The starting design is a nanobody (VHH) of 125 residues, modelled against aryl-sulfate sulfotransferase from Undibacter mobilis. The target sequence may be just one domain of that protein.

Target sequence: MNSAITKRSVLINGHKTSISLEDMFWHALKDIAAVQRVSATALLVQINQTRGATNLSSAVRQFVMAYYINLVSDLRKSLTPGARAA

Starting nanobody: QVQLVESGGGLVQAGGSLRLSCAASGRTSSILIMGWFRQAPGKEREFVAAIIYTLGTTYYADSVKGRFTISRDNAKNTVYLQMNSLKPEDTAVYYCAAVAMGYDDDDDVPYRNYWGQGTQVTVSS

Folding the sequences together gives this model.
């Protein structure tokens, strides 16, 4: 079930830009940034640098989904009682 | 930092249904993924299902697709496994698992895994 899309203003390389994301993707981006010990803005800068022709909102969704696909893959392979993920 | 407690296991006839619950407590805001694994006697533990906490996206083992459903409540503290059309081969101890942010400064790991104690599911023919 889809969440409402929220338009947000973000600062990327000194320029205000608009990003339209469902609240769930925005919160997931913040969680990933927290795990990586960077700000959400810093993570957006990284995503923006690598997106090519894809619009930023779509690039963020793709990044978030790829991140979790890989994390679930790791969970499926090697989680044992007491073991650390990654 | 995160504790997981399973409930809802038991004995059920083949073709029946059972609903497992996993209640999380502690630093639940750090949880990224919750899921279920199972281990039958004499077999290796196998993945059953997972849910991405913030996105609600679900993943299933091929052996349970179409029969089992993982879900979470809106408060993000409890995850369920609805098991329908149960077969004797579903008999196992079912373990709840969580992957959480591991940002304790002492060990530099990005993630920590937590496991529940397990709950027995027995499907009779």
């Amino acid at each position: 079930m889809n969440s409402a899309i929220t338009k947000r203003s973000v600062l990327i390389n000194g320029h205000k830009t608009s990003i339209s994301l469902e609240d769930m993707f925005w919160h997931a981006l913040k969680d990933i940034a927290a795990v990586q010990r960077v700000s959400a803005t810093a993570l957006l800068v990284q995503i923006n640098q690598t997106r090519g022709a894809t619009n930023l909102s779509s690039a963020v969704r793709q990044f978030v989904m790829a991140y979790y696909i890989n994390l679930v893959s790791d969970l499926r392979k090697s989680l044992t009682p007491g073991a650390r993920a990654a | 930092q995160v504790q997981l407690v399973e409930s809802g296991g038991g004995l059920v006839q083949a073709g029946g249904s059972l609903r497992l619950s996993c209640a999380a407590s502690g630093r639940t805001s750090s949880i990224l993924i919750m899921g279920w694994f199972r281990q039958a006697p004499g077999k290796e533990r196998e993945f059953v299902a997972a849910i991405i906490y913030t996105l609600g996206t679900t993943y299933y083992a091929d052996s349970v697709k179409g029969r089992f459903t993982i879900s979470r409540d809106n408060a993000k503290n409890t995850v369920y496994l609805q098991m329908n059309s149960l077969k004797p081969e579903d008999t196992a101890v079912y373990y709840c698992a969580a992957v959480a942010m591991g940002y304790d400064d002492d060990d530099d790991v990005p993630y920590r895994n937590y496991w529940g104690q397990g709950t027995q599911v027995t499907v009779s023919s």

The nanobody lies across a largely hydrophobic helical surface. Its Leu32 and Ile33 in CDR1, Ile52, Leu55 and Tyr59 in CDR2, and Val99 and Tyr111 in CDR3 cover a patch that includes the target's Met24, Phe25, Tyr68, Leu71, Val72 and Leu75. Framework residues reach the target's Leu75, Arg76 and Pro81, and the binder's Asp105 pairs with target Arg37. Numbering is sequential along each chain and follows no antibody scheme.

Nothing here is measured: the structures are predicted, and the effect of each swap is inferred from how a computer model rates the interface. Every trial is compared with the best design so far, called the parent sequence.

## Trial 1: Asp105Glu

Asp105Glu in CDR3 leaves predicted binding about the same, and the parent sequence stays. The aspartate forms a salt bridge with target Arg37, while the longer glutamate finds no lasting partner. That bridge seems to contribute little.

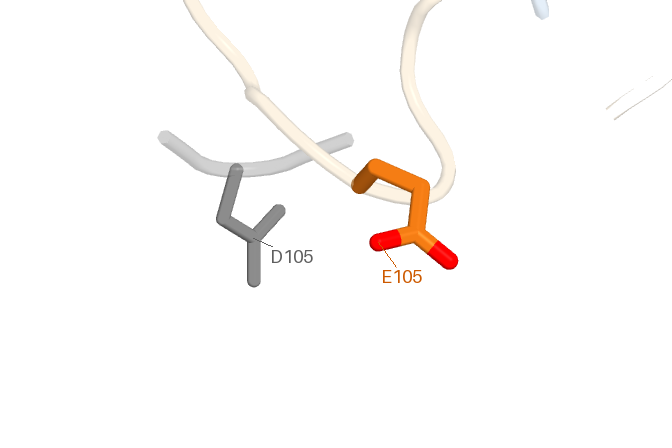
Asp105Glu with the old binder laid onto the new pose, old side chain gray and new orange; target residues, blue in close-ups, are too distant to be drawn here. Each close-up shows one of several predicted models, with close polar atoms joined by dashes; a bond that most other predictions lack is treated as absent in the text.

## Trial 2: Tyr59Asn

With Tyr59Asn in CDR2, the design is a poorer predicted binder and is dropped. Both side chains touch target Val72, but a small polar amide probably covers it less well than a ring. The binder's Leu55 also loses target Tyr68 and its Met101 loses target Asp31, though its Asp108 gains a salt bridge to target Arg37.

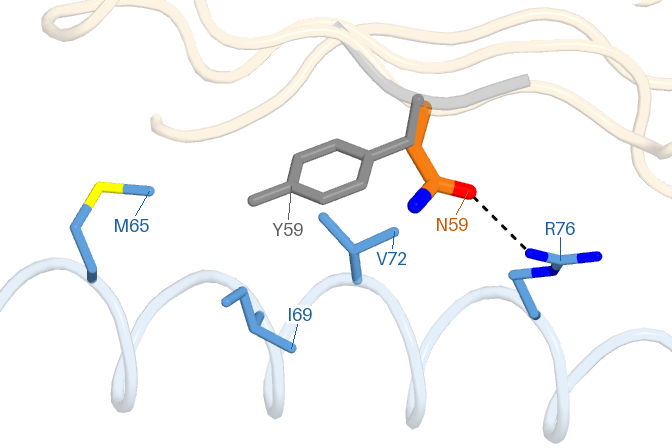
Tyr59Asn with the target's Met65, Ile69, Val72 and Arg76.

## Trial 3: Ile33Met

Ile33Met in CDR1 gives a far poorer predicted binder and is discarded. The isoleucine sits against the target's Tyr68, Leu71 and Val72, whereas the variant cannot be placed reliably. Methionine is hydrophobic too, so its longer, flexible, unbranched shape may be the problem.

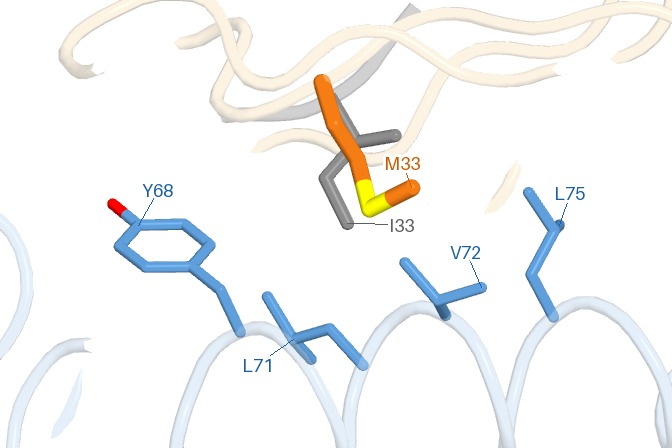
Ile33Met with the target's Tyr68, Leu71, Val72 and Leu75.

## Trial 4: Leu32Thr

The CDR1 swap Leu32Thr makes a much poorer predicted binder and is not kept. Leucine rests on the target's Asp31 and Leu71; threonine meets target Tyr68 instead, and the nanobody shifts. Its framework gains contacts with the target's Val72 and Arg76, while its Leu55 leaves target Ala28 and its Tyr59 leaves target Val72. The shorter, more polar side chain may be unable to hold the original seating.

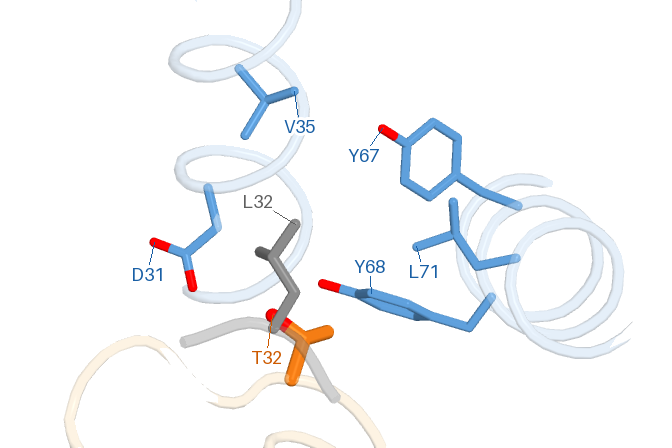
Leu32Thr with the target's Asp31, Val35, Tyr67, Tyr68 and Leu71.

## Trial 5: Asn113Asp

Asn113Asp in CDR3 yields a better predicted binder and joins the parent sequence. The asparagine only grazes target Leu79, but the aspartate lies against Arg84 in the target's C-terminal tail and forms a salt bridge with it. The binder's Asp108 also pairs with target Arg37. Since the two side chains are nearly the same size, the added charge is the likely source of the gain.

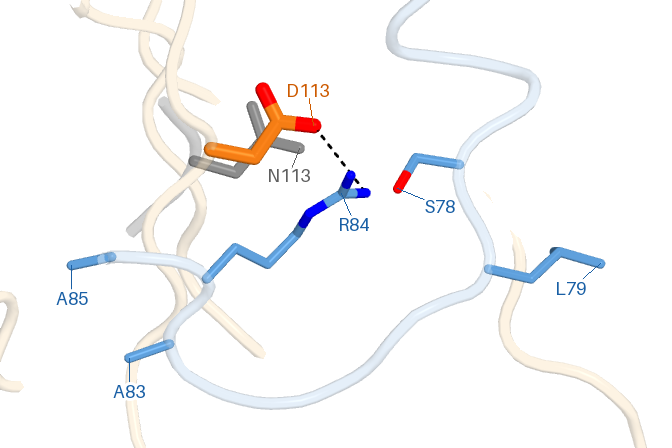
Asn113Asp with the target's Ser78, Leu79, Ala83, Arg84 and Ala85.

## Trial 6: Val99Phe/Tyr111Leu

Val99Phe/Tyr111Leu, both in CDR3, produces a far poorer predicted binder and is set aside. In the parent sequence, Val99 touches target Leu75, and Tyr111 rests on the target's Val35 and Leu71 while hydrogen bonding to its Tyr67. The variant has no dependable pose. Crowding by phenylalanine and loss of the tyrosine's ring and hydroxyl are both plausible causes, and this trial cannot separate them.

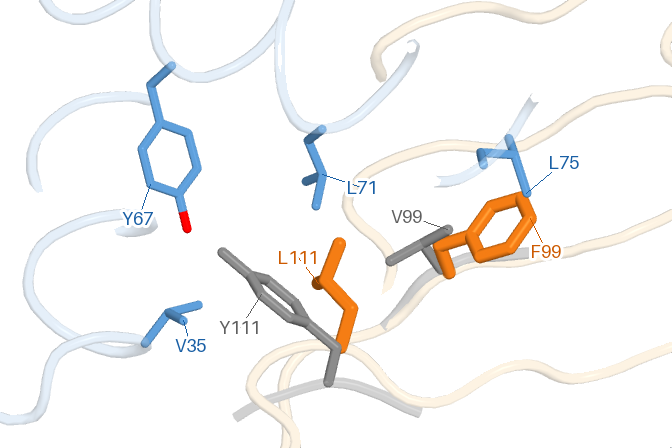
Val99Phe/Tyr111Leu laid onto the earlier design's pose, with the target's Val35, Tyr67, Leu71 and Leu75.

## Trial 7: Leu32Thr

Leu32Thr, now alongside Asp113, is again a much poorer predicted binder and is dropped. Here the leucine leans on target Asp31, and with threonine the model settles on no convincing arrangement. The same result in two backgrounds suggests that this position needs leucine's reach or nonpolar bulk.

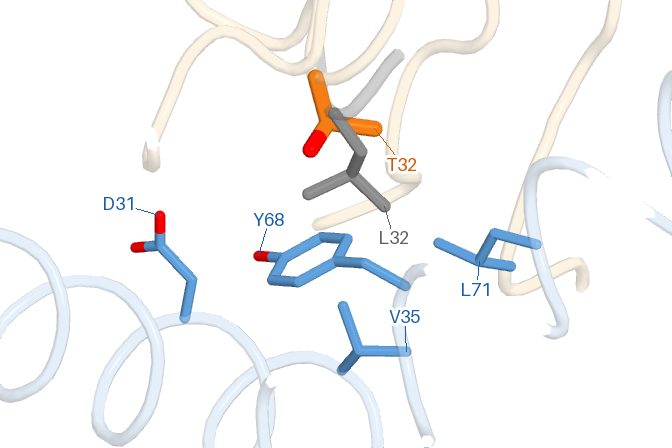
Leu32Thr with the target's Asp31, Val35, Tyr68 and Leu71.

## Trial 8: Thr54Arg

Thr54Arg in CDR2 is neither a better nor a poorer predicted binder, so the parent sequence stands. Threonine skims the target's Met24, Ala28, Asp31 and Tyr68. Arginine lies along the target's His27 and Ala28 and forms a salt bridge with its Asp31, but the binder's Ile52 loses target Val72. The gains and costs may cancel.

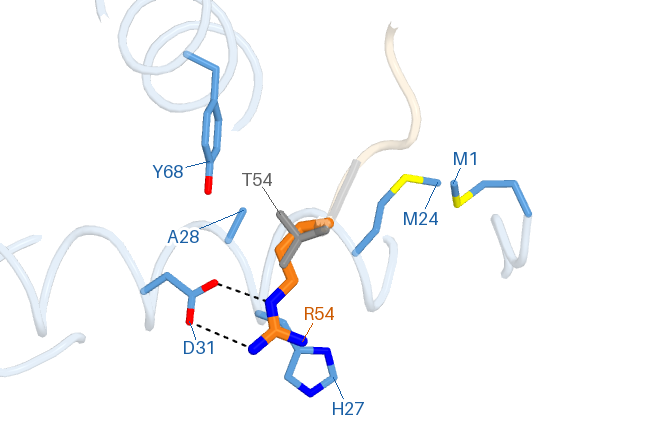
Thr54Arg with the target's Met1, Met24, His27, Ala28, Asp31 and Tyr68.

## Trial 9: Tyr103Glu

Predicted binding hardly moves with Tyr103Glu in CDR3, and the swap is not kept. Both side chains merely brush target Arg37, and the binder's Asp108 loses its salt bridge to that residue. An acid placed near an arginine does not necessarily pair with it.

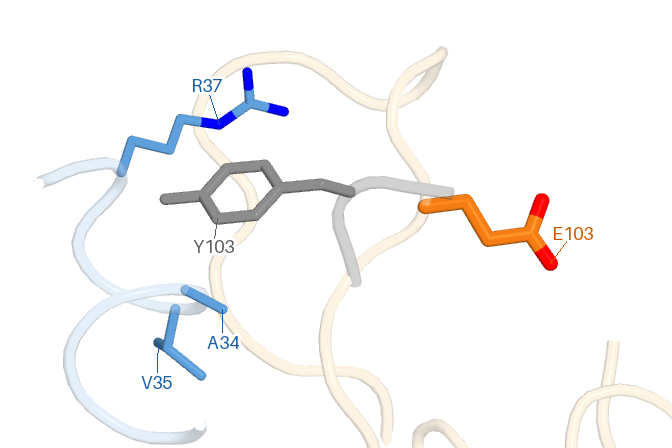
Tyr103Glu with the target's Ala34, Val35 and Arg37.

## Trial 10: Pro110Trp/Arg112Ser

The CDR3 pair Pro110Trp/Arg112Ser is a far poorer predicted binder and is discarded. Pro110 makes only slight contact with target Val35 and Arg112 has no consistent partner, yet the variant cannot be docked with confidence. Lost contacts do not explain this. Either swap might disturb the loop that presents the binder's Tyr111 and Asp113.

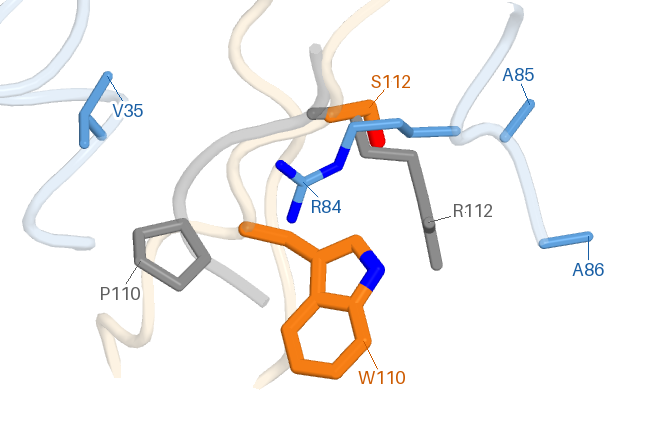
Pro110Trp/Arg112Ser laid onto the earlier design's pose, with the target's Val35, Arg84, Ala85 and Ala86.

## Trial 11: Leu55Phe

Leu55Phe in CDR2 makes the design a much poorer predicted binder, and leucine stays. It fits against the target's Met24 and Phe25; phenylalanine also reaches the target's Ala28, Val64, Met65 and Tyr68. Meanwhile target Tyr68 loses the binder's Ile33 and meets its Leu32 instead. The ring may be too bulky, touching more of the target while unsettling the fit nearby.

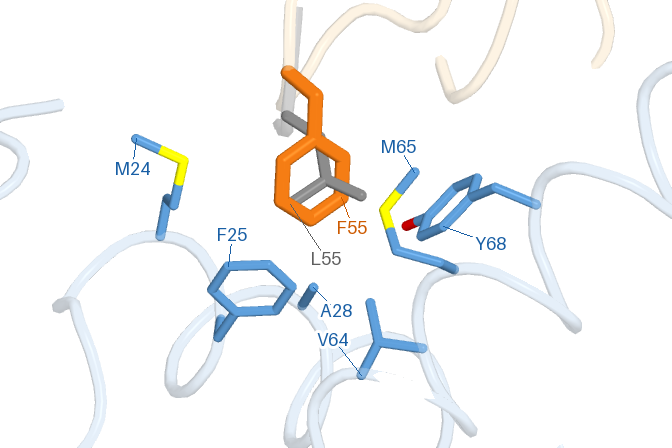
Leu55Phe with the target's Met24, Phe25, Ala28, Val64, Met65 and Tyr68.

## Trial 12: Thr57Phe

Thr57Phe in CDR2 is about as good a predicted binder as the parent sequence, which is retained. Threonine is just within reach of target Met65, while phenylalanine rests on both Met65 and Met1 of the target. The binder's Ile52 loses target Val72. There seems to be room for a ring here, but no net benefit.

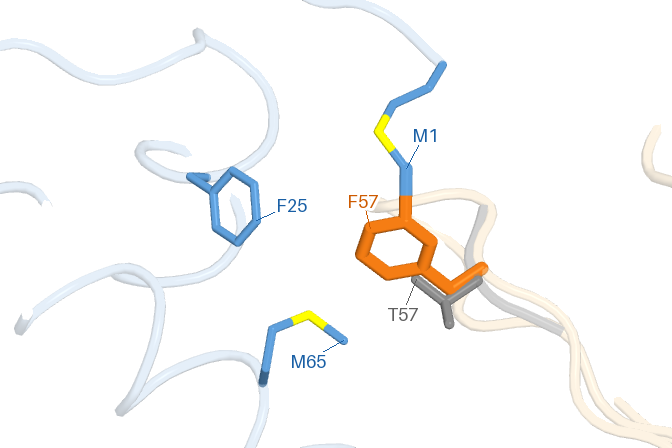
Thr57Phe with the target's Met1, Phe25 and Met65.

## Trial 13: Thr54Val

A far poorer predicted binder results from Thr54Val, which is dropped. Valine replaces threonine's light contacts with packing on the target's His27 and Ala28, while the binder's Met101 loses target Asp31 and its Asp108 loses target Arg37. Threonine and arginine are both tolerated and both can donate hydrogen bonds, so a polar group may be needed near target Asp31. The contacts alone do not account for so large a drop.

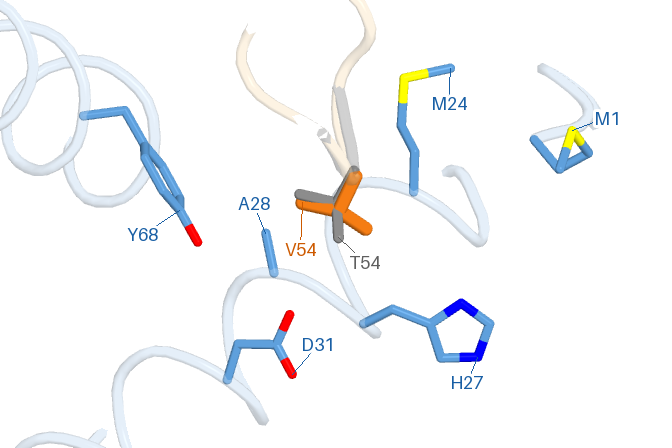
Thr54Val with the target's Met1, Met24, His27, Ala28, Asp31 and Tyr68.

## Trial 14: Ile52Val/Thr54Arg

Ile52Val/Thr54Arg in CDR2 is a better predicted binder, and both swaps enter the parent sequence. Valine keeps isoleucine's contact with target Tyr68 but gives up target Val72. Arginine again lies on the target's His27 and Ala28 and pairs with its Asp31. Thr54Arg alone made no real difference, so the smaller residue at 52 appears to matter, perhaps by letting the loop settle. Ile52Val is not tested alone, and the gain may need both.

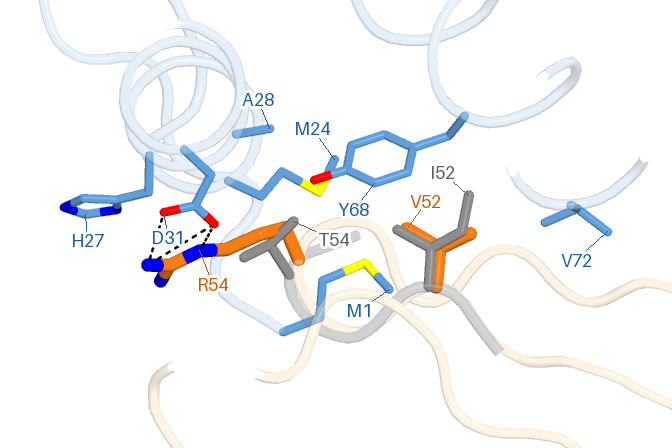
Ile52Val/Thr54Arg with the target's Met1, Met24, His27, Ala28, Asp31, Tyr68 and Val72.

## Trial 15: Tyr59Asp

Tyr59Asp leaves the design an equally good predicted binder and is not carried forward. Aspartate keeps the tyrosine's contact with target Val72 and adds a salt bridge to target Arg76. That bridge may make up for the missing ring in a way that neutral asparagine could not, although asparagine was tried in an earlier parent sequence.

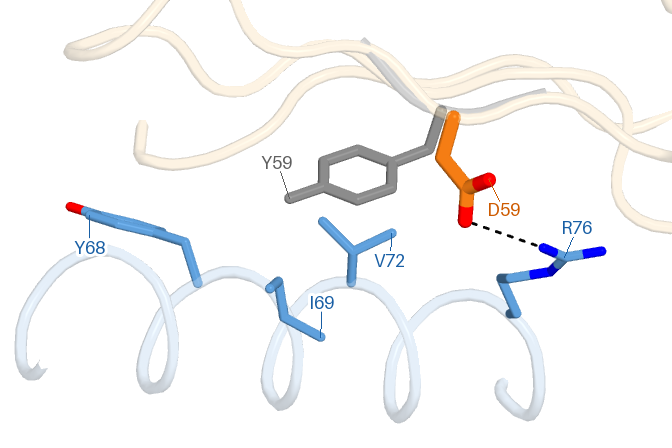
Tyr59Asp with the target's Tyr68, Ile69, Val72 and Arg76.

## Trial 16: Leu55Phe

Next to Val52 and Arg54, Leu55Phe still gives a far poorer predicted binder and is discarded. Leucine touches the target's Met24, Phe25 and Val64, and the ring extends to its Ala28, Met65 and Tyr68. The binder's Arg54 gains target Met24, but its Leu32 loses target Asp31 and its Asp104 loses a salt bridge to target Arg37. Once more, extra bulk seems to disturb contacts elsewhere.

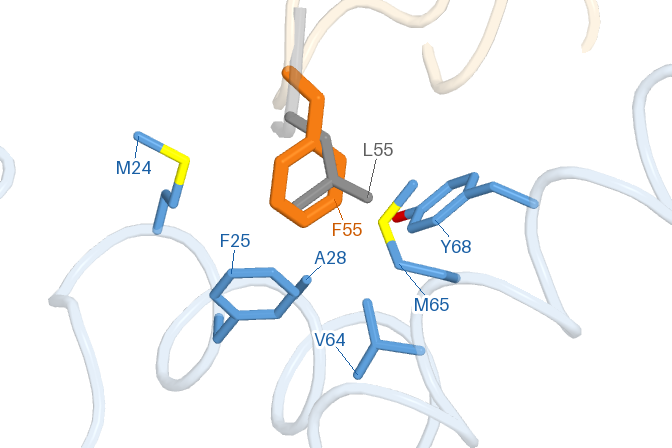
Leu55Phe with the target's Met24, Phe25, Ala28, Val64, Met65 and Tyr68.

## Trial 17: Ala97Leu

With Ala97Leu at the base of CDR3, the design is a better predicted binder and becomes the parent sequence. Alanine has no regular target contact, and leucine only just reaches target Leu75. Around it, the binder's Ile33 moves from target Val72 to Leu75, and its framework Phe47 picks up Val72. Target Arg37 trades a salt bridge with the binder's Asp104 for a backbone hydrogen bond with its Asp107. The benefit may be indirect, with leucine filling space and adjusting how its neighbors meet the helix.

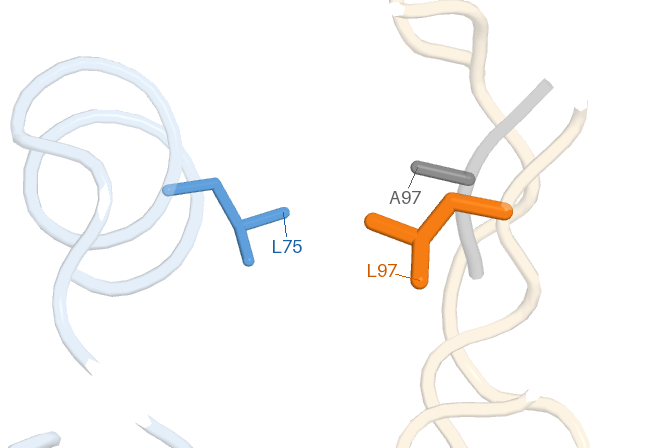
Ala97Leu with the target's Leu75.

## Trial 18: Tyr111Val

Tyr111Val makes a poorer predicted binder and is not kept. By now the tyrosine spans the target's Val35, Tyr67 and Leu71 and the tail residues Pro81, Arg84, Ala85 and Ala86, hydrogen bonding to Tyr67 and the backbone of Ala85. Valine retains only Val35 and Arg84 of these. The binder's Ile33, Phe47 and Asp113 also lose contacts, while its Glu44, Leu97 and Val109 gain some. A small aliphatic residue apparently cannot link the helices and tail as tyrosine does.

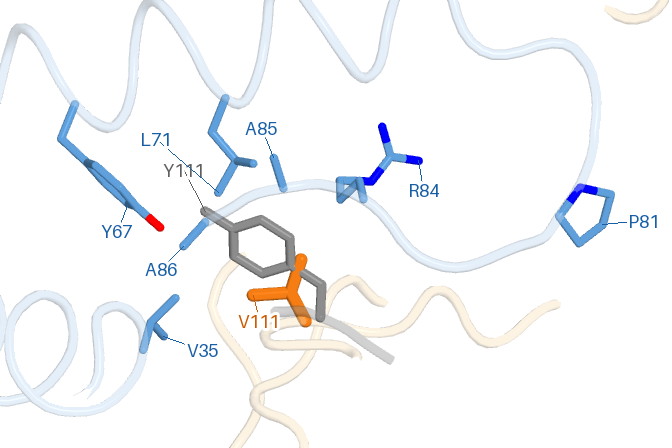
Tyr111Val with the target's Val35, Tyr67, Leu71, Pro81, Arg84, Ala85 and Ala86.

## Trial 19: Ile33Leu

Ile33Leu has little effect on predicted binding, so isoleucine stays. Leucine keeps the target's Leu71 and Leu75 but loses its Tyr68, and the binder's Leu97 closes in on target Leu75. Set beside the earlier methionine result, this suggests a preference for a compact, branched side chain, though the backgrounds differ.

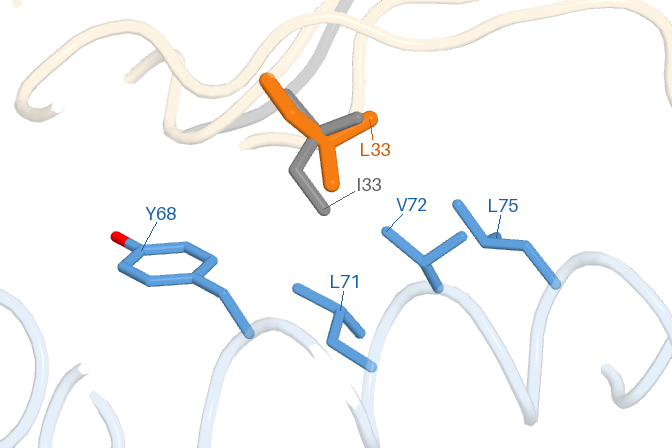
Ile33Leu with the target's Tyr68, Leu71, Val72 and Leu75.

## The resulting design

The best design overall comes from trial 17 and carries Ile52Val/Thr54Arg/Ala97Leu/Asn113Asp. It is a far better predicted binder than the starting nanobody, and its interface is modelled with confidence.

Final sequence: QVQLVESGGGLVQAGGSLRLSCAASGRTSSILIMGWFRQAPGKEREFVAAIVYRLGTTYYADSVKGRFTISRDNAKNTVYLQMNSLKPEDTAVYYCLAVAMGYDDDDDVPYRDYWGQGTQVTVSS

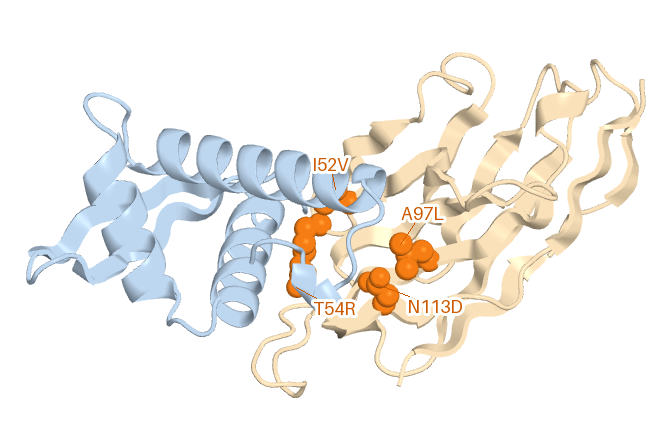
The whole final complex, with the target pale blue, the binder pale orange and the side chains that differ from the start as orange spheres.

## What this target wants

The predictions favor a close aliphatic fit on the target's helices. That means leucine at binder position 32 by target Asp31, isoleucine or leucine at 33 against the target's Leu71 and Leu75, and leucine at 55 against its Met24, Phe25 and Val64. Leucine at 97 improves the predicted fit near target Leu75. Tyrosine is favored at 111, where it supplies both broad packing and hydrogen bonds.

Around this core, the model favors aspartate at binder position 113 facing target Arg84, and arginine at 54 facing target Asp31 when combined with valine at 52. Position 59 accepts tyrosine on target Val72, or an aspartate that also reaches target Arg76. The acidic swaps tried near target Arg37 bring no predicted gain.

The predictions argue against threonine at binder position 32, methionine at 33, valine at 54 or 111, phenylalanine at 55 and asparagine at 59. They also disfavor Val99Phe/Tyr111Leu and Pro110Trp/Arg112Ser as pairs. On this surface, an added contact or salt bridge does not by itself signal stronger predicted binding.